Side-chain changes in a minibinder against a KTSC domain-containing protein

A phenylalanine projects from a strand of the target, a KTSC domain-containing protein from Alphaproteobacteria, offering its ring to an 82-residue minibinder. Every structure and binding outcome described here is computed rather than measured.

Target sequence: MKRDYEITRSNWNGIEIEIRWNRNYLVYDDQTHMAHLEVLSVKPDRAPLPITETGYKSHFTHVSTVEGYDSPEAFVEAWLDHASYAPAWREAQSAKAQLSLF

Starting binder sequence: QSEKERLKKRLIELAQAYVDIMKDREESGEPGAFDAKNMVDQIAEYDPKAAAKIAELLAKNGLTPKGLDKVLDEFTAYLKSQ

Predicted starting complex, target first:
């Protein structure tokens, strides 16, 4: 159960990410069901994302949150898109773009 | 009261899950290693005061398997005292 990960790759805004999804990470005796999602930047290695400054995000969630999407990739892309509107992320991306002009 | 106790249970379960995954990734030598910030940040989504407490406990006890066990014990005791 804890080792039943589906591993996929996606490209979000030019960053290649690895997505690890375990829909059955832990099922407690009371039928509580916990799924585990990991998102890792792989190209550039450990590049920051809107959901993580270090390029790695570990997230525990109810399985229905992710499986309401067509795939774990679709969920992650939607999450990154939504988080990318945060002012801190937009300011960091602006500063980075200006530096590349020089 | 019942909602408060449900929150405590959820926070304990979340902290336990993070500690378990950190130990598992360390034991297996898997890349994509642990980040203590992930645990603190997700707890903060529920309870910023609890997140400050577990961050304090992580700094005090360290990230070794034994240190993480003490973090869980002390965090659980903290929540039960609230």
């Amino acid at each position: 159960m804890k080792r039943d990960y589906e591993i996929t790759r996606s490209n979000w805004n030019g960053i290649e990410i690895e997505i690890r999804w375990n829909r059955n990470y832990l099922v407690y005796d009371d039928q509580t069901h916990m799924a585990h999602l990991e998102v890792l930047s792989v190209k550039p290695d450990r590049a920051p994302l809107p959901i993580t400054e270090t390029g790695y995000k570990s997230h525990f969630t109810h399985v229905s949150t992710v499986e309401g999407y067509d795939s774990p990739e679709a969920f992650v892309e939607a999450w990154l898109d939504h988080a990318s509107y945060a002012p801190a992320w937009r300011e960091a991306q602006s500063a980075k773009a200006q530096l590349s002009l020089f | 009261q019942s909602e408060k106790e449900r929150l405590k249970k959820r926070l304990i379960e979340l902290a336990q899950a993070y500690v378990d995954i950190m130990k598992d990734r360390e034991e297996s030598g898997e890349p994509g290693a642990f980040d203590a910030k992930n645990m603190v940040d997700q707890i903060a989504e529920y309870d910023p005061k609890a997140a400050a407490k577990i961050a304090e406990l992580l700094a005090k006890n360290g990230l070794t398997p034994k240190g993480l066990d003490k973090v869980l014990d002390e965090f659980t005791a903290y929540l039960k005292s609230q």

In the starting model, the first working design, binder helix 1 surrounds this ring, target Phe60, with Leu14, Ala17, Tyr18 and Ile21. From binder helix 2, Asn38 and Gln42 hydrogen-bond to the backbone of the same target strand.

For the binder in complex with the target, isoleucine in place of Glu13 is predicted to be a roughly affinity-neutral change. This helix 1 side chain trades packing against target Tyr28 for packing against target Met34, apparently an even exchange. Glutamate stays.

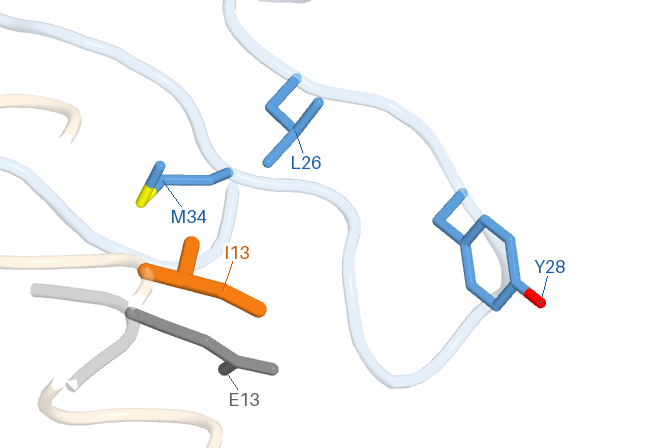
Isoleucine (orange) in place of binder Glu13 (gray), with target Leu26, Tyr28 and Met34 (blue). In every panel, a dashed line is a polar contact in that particular model; the description keeps to bonds found in a majority of the models.

With lysine in place of Leu14 and glutamine in place of Tyr18, predicted affinity is far lower than that of the working design. Both original residues rest against target Phe60, and the tyrosine also hydrogen-bonds to the target's Ser58 backbone. The variant cannot be placed reliably, plausibly because polar side chains cover the ring poorly, though neither change is isolated.

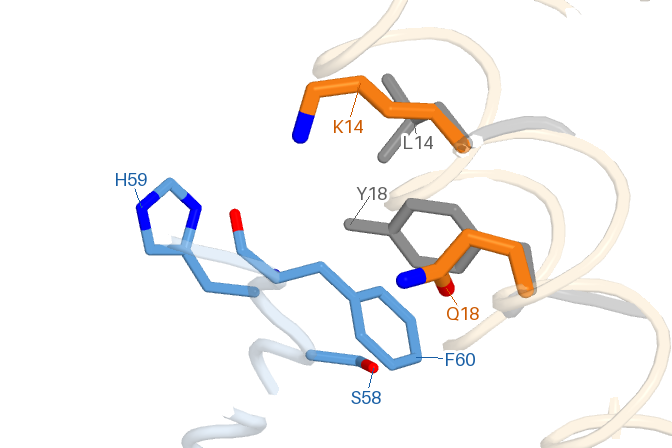
Lysine and glutamine in place of binder Leu14 and Tyr18, overlaid on the earlier pose beside target Ser58, His59 and Phe60.

If the binder takes asparagine in place of Asp20 and valine in place of Gln42, the complex is expected to form far less readily. The aspartate's salt bridge to target Lys2 and the glutamine's hydrogen bonds to target His59 and the Phe60 backbone give way to glancing contacts. The binder shifts, gaining contacts at target Tyr25, Tyr28 and Asp30 while its Tyr18 lets go of target Ser58.

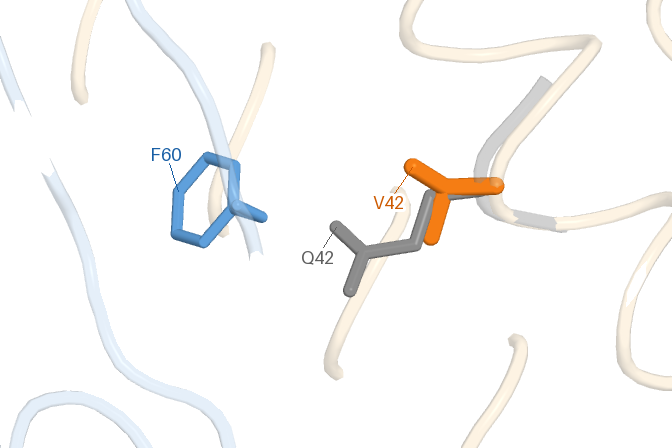
Valine in place of binder Gln42 near target Phe60, with the earlier binder overlaid on the new pose.

Histidine in place of Asp24 with glycine in place of Lys37 is modelled as a strongly affinity-reducing change. The original residues only graze target Arg3 and Glu53, respectively, so their contacts do not explain why no dependable complex emerges.

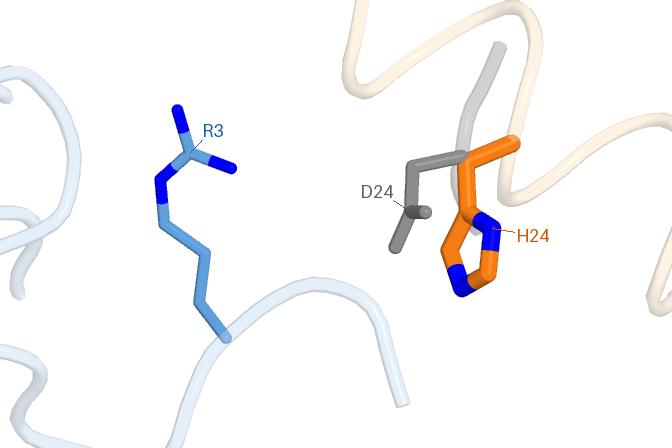
Histidine in place of binder Asp24, with target Arg3.

With arginine in place of Ala17, computed affinity is far lower than the working design's. The alanine's methyl group sits against target Phe60, where a long, charged side chain probably has no room. The variant's position on the target is uncertain.

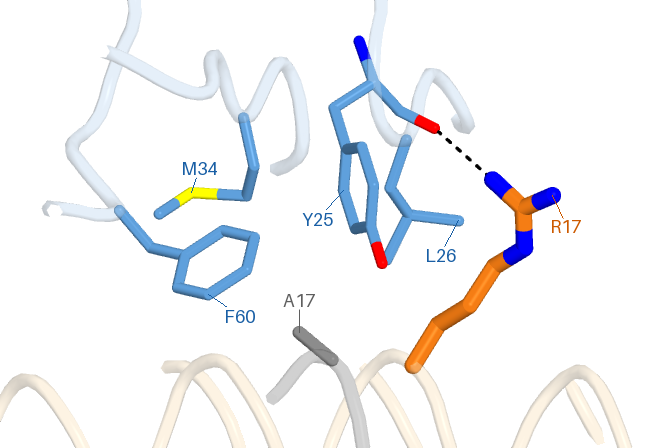
Arginine in place of binder Ala17, with target Tyr25, Leu26, Met34 and Phe60.

If the binder carries glycine in place of Arg25, the complex is predicted to form far less readily. The arginine makes a salt bridge with target Glu38, despite lying near the like-charged target Arg20. Glycine cannot supply that bridge and may also loosen helix 1, and no reliable binding mode is found.

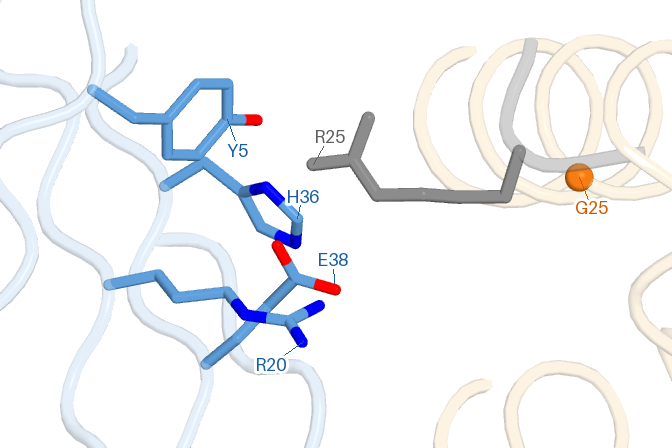
Glycine in place of binder Arg25, overlaid on the earlier pose beside target Tyr5, Arg20, His36 and Glu38.

Isoleucine in place of Gln42 is predicted to be an affinity-reducing change. The hydrogen bonds to target His59 and the Phe60 backbone disappear, and isoleucine only brushes target Met34 and Phe60. The binder shifts, so that its Arg10 reaches target Tyr28 and Asp30 while its Leu14 leaves target Phe60. Together with the valine variant, this suggests that polar bonds from position 42 hold the binder in register.

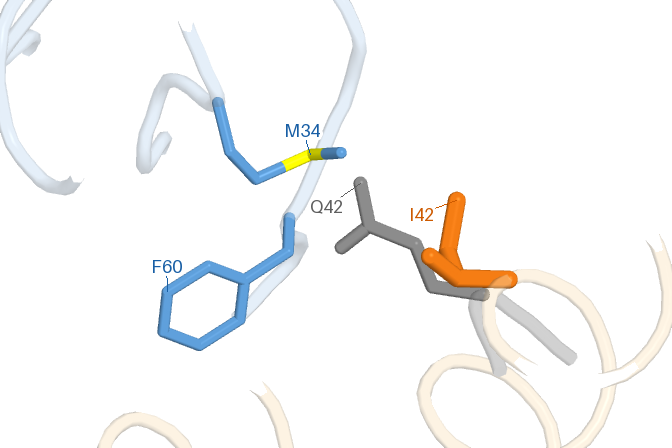
Isoleucine in place of binder Gln42 near target Met34 and Phe60, with the earlier binder overlaid on the new pose.

The variant with methionine in place of Asn38 has far lower modelled affinity than the working design. Asparagine lies against target Lys57 and Ser58 and hydrogen-bonds to the latter's backbone. The longer, nonpolar methionine is ill suited to that bond, which may be why no settled complex is obtained.

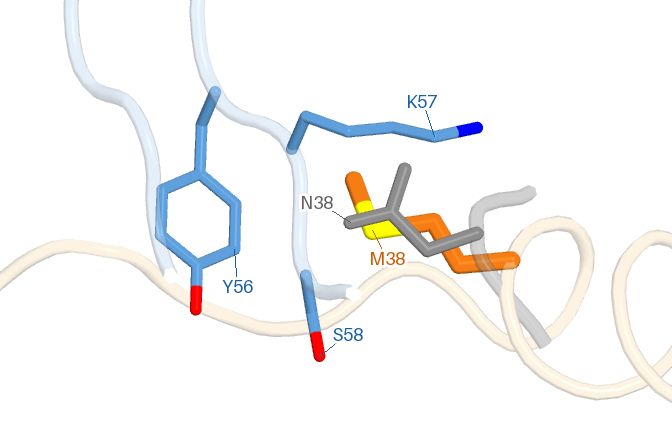
Methionine in place of binder Asn38, with target Tyr56, Lys57 and Ser58.

With aspartate in place of Pro31 in the binder's loop, the complex is expected to form far less readily. Proline scarcely meets target Arg20, and the variant cannot be positioned with confidence. The contacts offer no explanation, although proline's rigidity may help shape the loop.

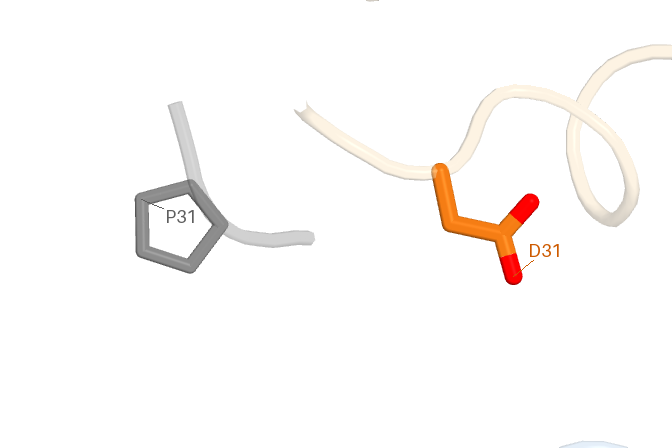
Aspartate in place of binder Pro31, overlaid on the earlier pose.

Methionine in place of Leu14 with asparagine in place of Arg25 is computed to be strongly affinity-reducing. The pair alters a side chain that touches target Phe60 and removes the charge that pairs with target Glu38. No trustworthy arrangement results, and either change could be responsible.

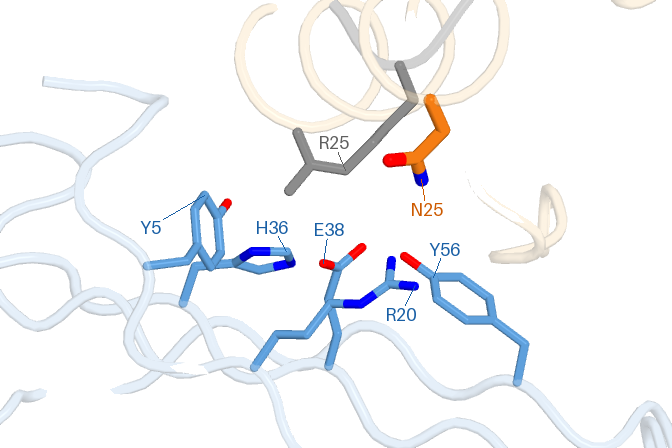
Asparagine in place of binder Arg25, with target Arg20, His36 and Glu38 among the residues drawn.

With isoleucine in place of Leu14, predicted affinity is lower than the working design's. Isoleucine gives up the packing against target Phe60 and only skims target Met34. Binder Gln42 loses its hydrogen bond to target His59, though binder Asp20 gains one to target Tyr25. As leucine and isoleucine are isomers, shape seems to matter here as well as hydrophobicity.

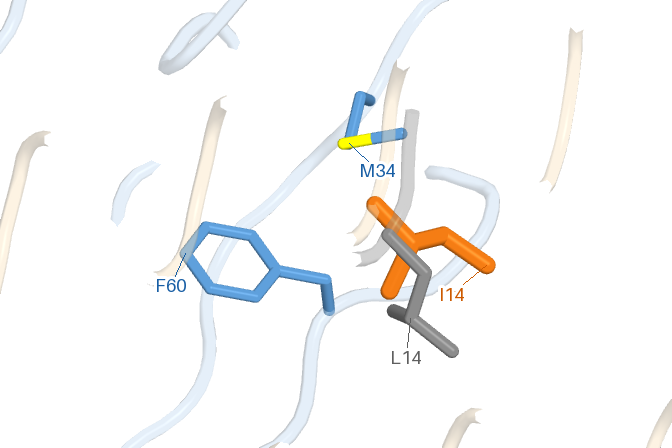
Isoleucine in place of binder Leu14, with target Met34 and Phe60.

If the binder takes leucine in place of Asp24 and valine in place of Arg25, the complex is predicted to form far less readily. Two charged helix 1 residues become hydrophobic, and the placement becomes unreliable. As in the other position 25 variants, losing the salt bridge to target Glu38 is a likely contributor.

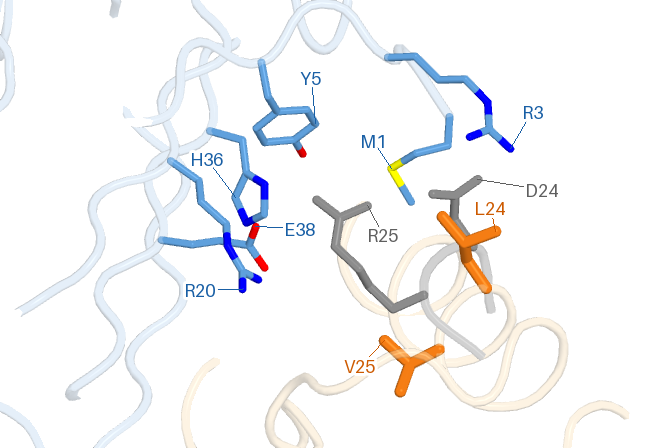
Leucine and valine in place of binder Asp24 and Arg25, with target residues including Arg3, Arg20 and Glu38.

Tryptophan in place of Tyr18 with valine in place of Ala33 is modelled as an affinity-reducing change. Tryptophan still lies against target Ser58 and Phe60 but lacks tyrosine's hydrogen bond to the Ser58 backbone. Valine reaches target Tyr56, whereas alanine has no steady partner. The lost bond may outweigh the added packing, but the two effects are not separated.

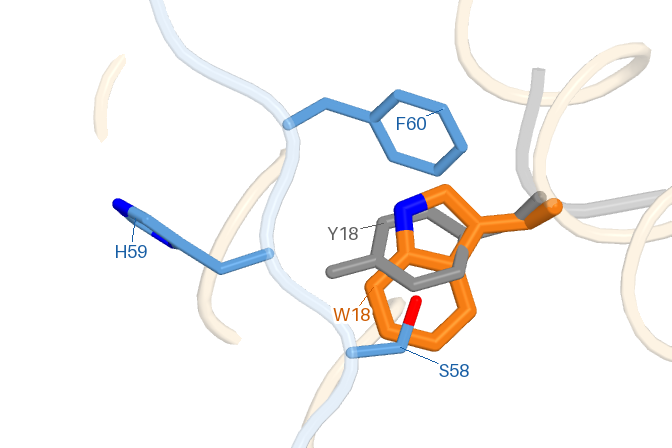
Tryptophan in place of binder Tyr18, with target Ser58, His59 and Phe60.

The variant with tryptophan in place of Ile21 has far lower computed affinity than the working design. Isoleucine nestles among target Tyr25, His36 and Phe60. The bulky indole probably overfills this space, and no convincing fit is found.

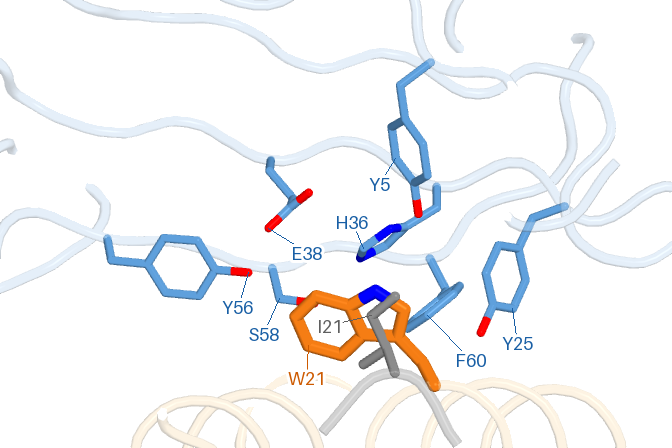
Tryptophan in place of binder Ile21, with target residues including Tyr25, His36 and Phe60.

If the binder carries only histidine in place of Asp24, the complex is expected to form far less readily. The placement is again uncertain, so this change is damaging even without glycine at binder position 37. Aspartate's charge may complement target Arg3, but their faint contact does not account for so large an effect.

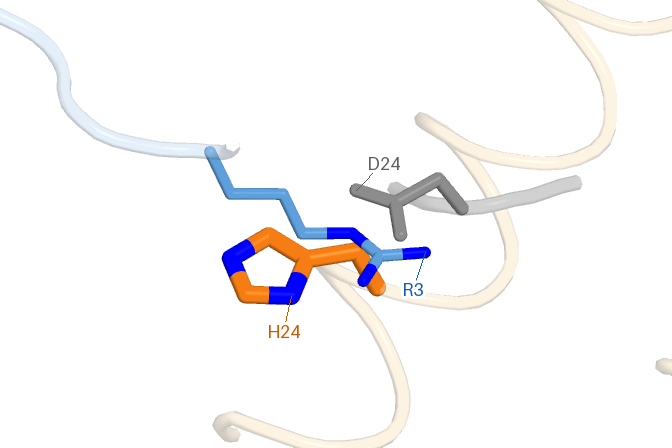
Histidine alone in place of binder Asp24, beside target Arg3.

Leucine in place of Ala33 is predicted to be an affinity-enhancing change. This previously unengaged loop position now packs against target Tyr56 and hydrogen-bonds through its backbone to target Arg46. Binder Phe34 also settles against target Tyr56 and Ser58, suggesting that the larger hydrophobic side chain anchors the loop. This variant becomes the working design.

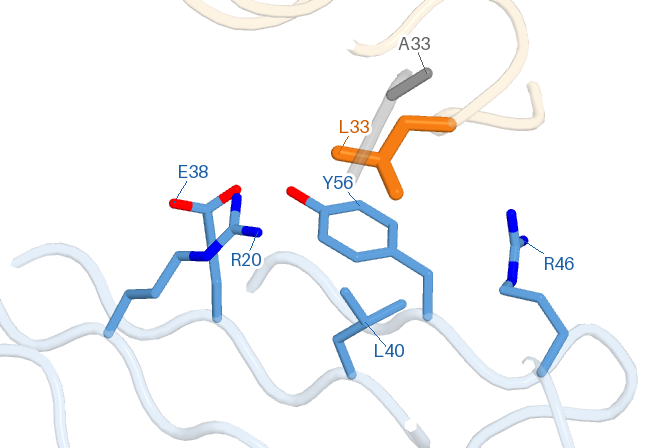
Leucine in place of binder Ala33, with target residues including Leu40, Arg46 and Tyr56.

With aspartate in place of both Asn38 and Gln42, predicted affinity is higher than that of the new working design. Binder Asp38 keeps the bond to the target's Ser58 backbone and adds a salt bridge to target Lys57. Binder Asp42 keeps the bond to the target's Phe60 backbone and hydrogen-bonds to target His59. Helix 1 gains contacts with target Tyr25 and Leu26, although its Asp20 loses the bridge to target Lys2. Short acidic side chains seem to suit this strand, but neither can be credited alone. Both are carried forward.

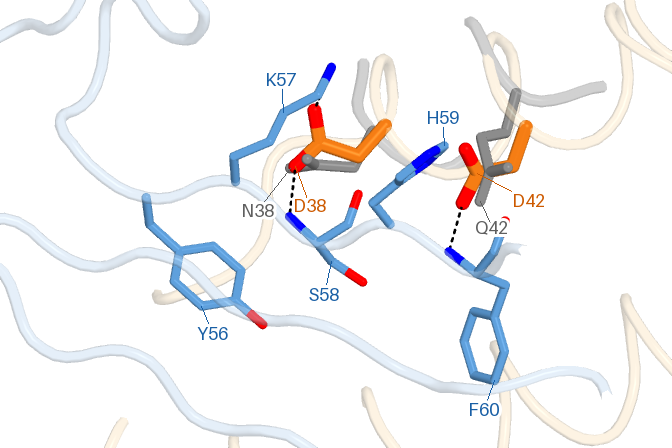
Aspartates in place of binder Asn38 and Gln42, with target Tyr56 through Phe60.

If the binder then takes alanine in place of Glu13, the complex is expected to form about as readily. Packing against target Leu26 and Tyr28 fades, and binder Arg10 loses its hold on target Tyr28 and Asp30. New contacts from binder Leu14 to target Met34 and from the binder's Leu33 backbone to target Arg46 may compensate. Glutamate is retained.

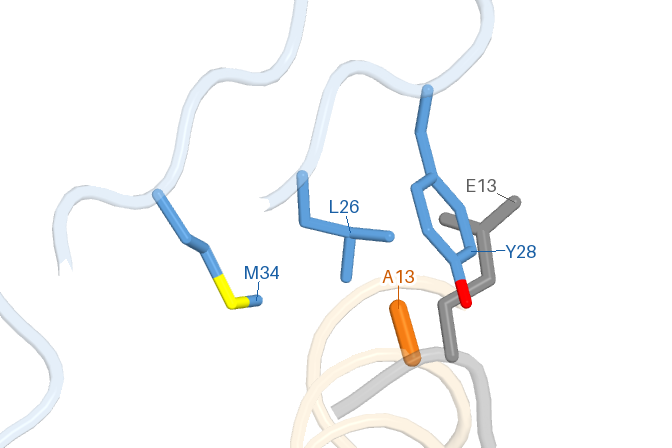
Alanine in place of binder Glu13, with target Leu26, Tyr28 and Met34.

The best design overall has leucine in place of Ala33 and aspartate in place of both Asn38 and Gln42. It is predicted to bind far better than the starting design, and its interface is modelled with confidence.

Final binder sequence: QSEKERLKKRLIELAQAYVDIMKDREESGEPGLFDAKDMVDDIAEYDPKAAAKIAELLAKNGLTPKGLDKVLDEFTAYLKSQ

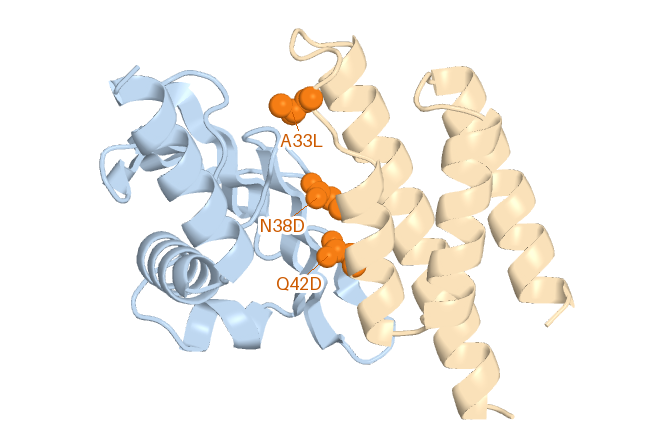
The final complex, with the target in pale blue, the binder in pale orange and side chains that differ from the start as orange spheres.

The predictions favor a closely fitted hydrophobic cover for target Phe60, made of binder Leu14, a small Ala17, Ile21 and a Tyr18 that also hydrogen-bonds to target Ser58. Nearby, they favor binder Arg25 opposite target Glu38, and loop residues Leu33 and Phe34 against target Tyr56. On binder helix 2, the preferred pair is aspartate at positions 38 and 42, bonding to the target's strand backbone and to its Lys57 and His59. Binder position 13 tolerates both replacements tried. The predictions argue against bulky residues at binder positions 17 and 21, isoleucine at 14, nonpolar residues at 38 and 42, and loss of the positive charge at 25. They also favor keeping binder Asp24 and Pro31, although neither makes much contact with the target.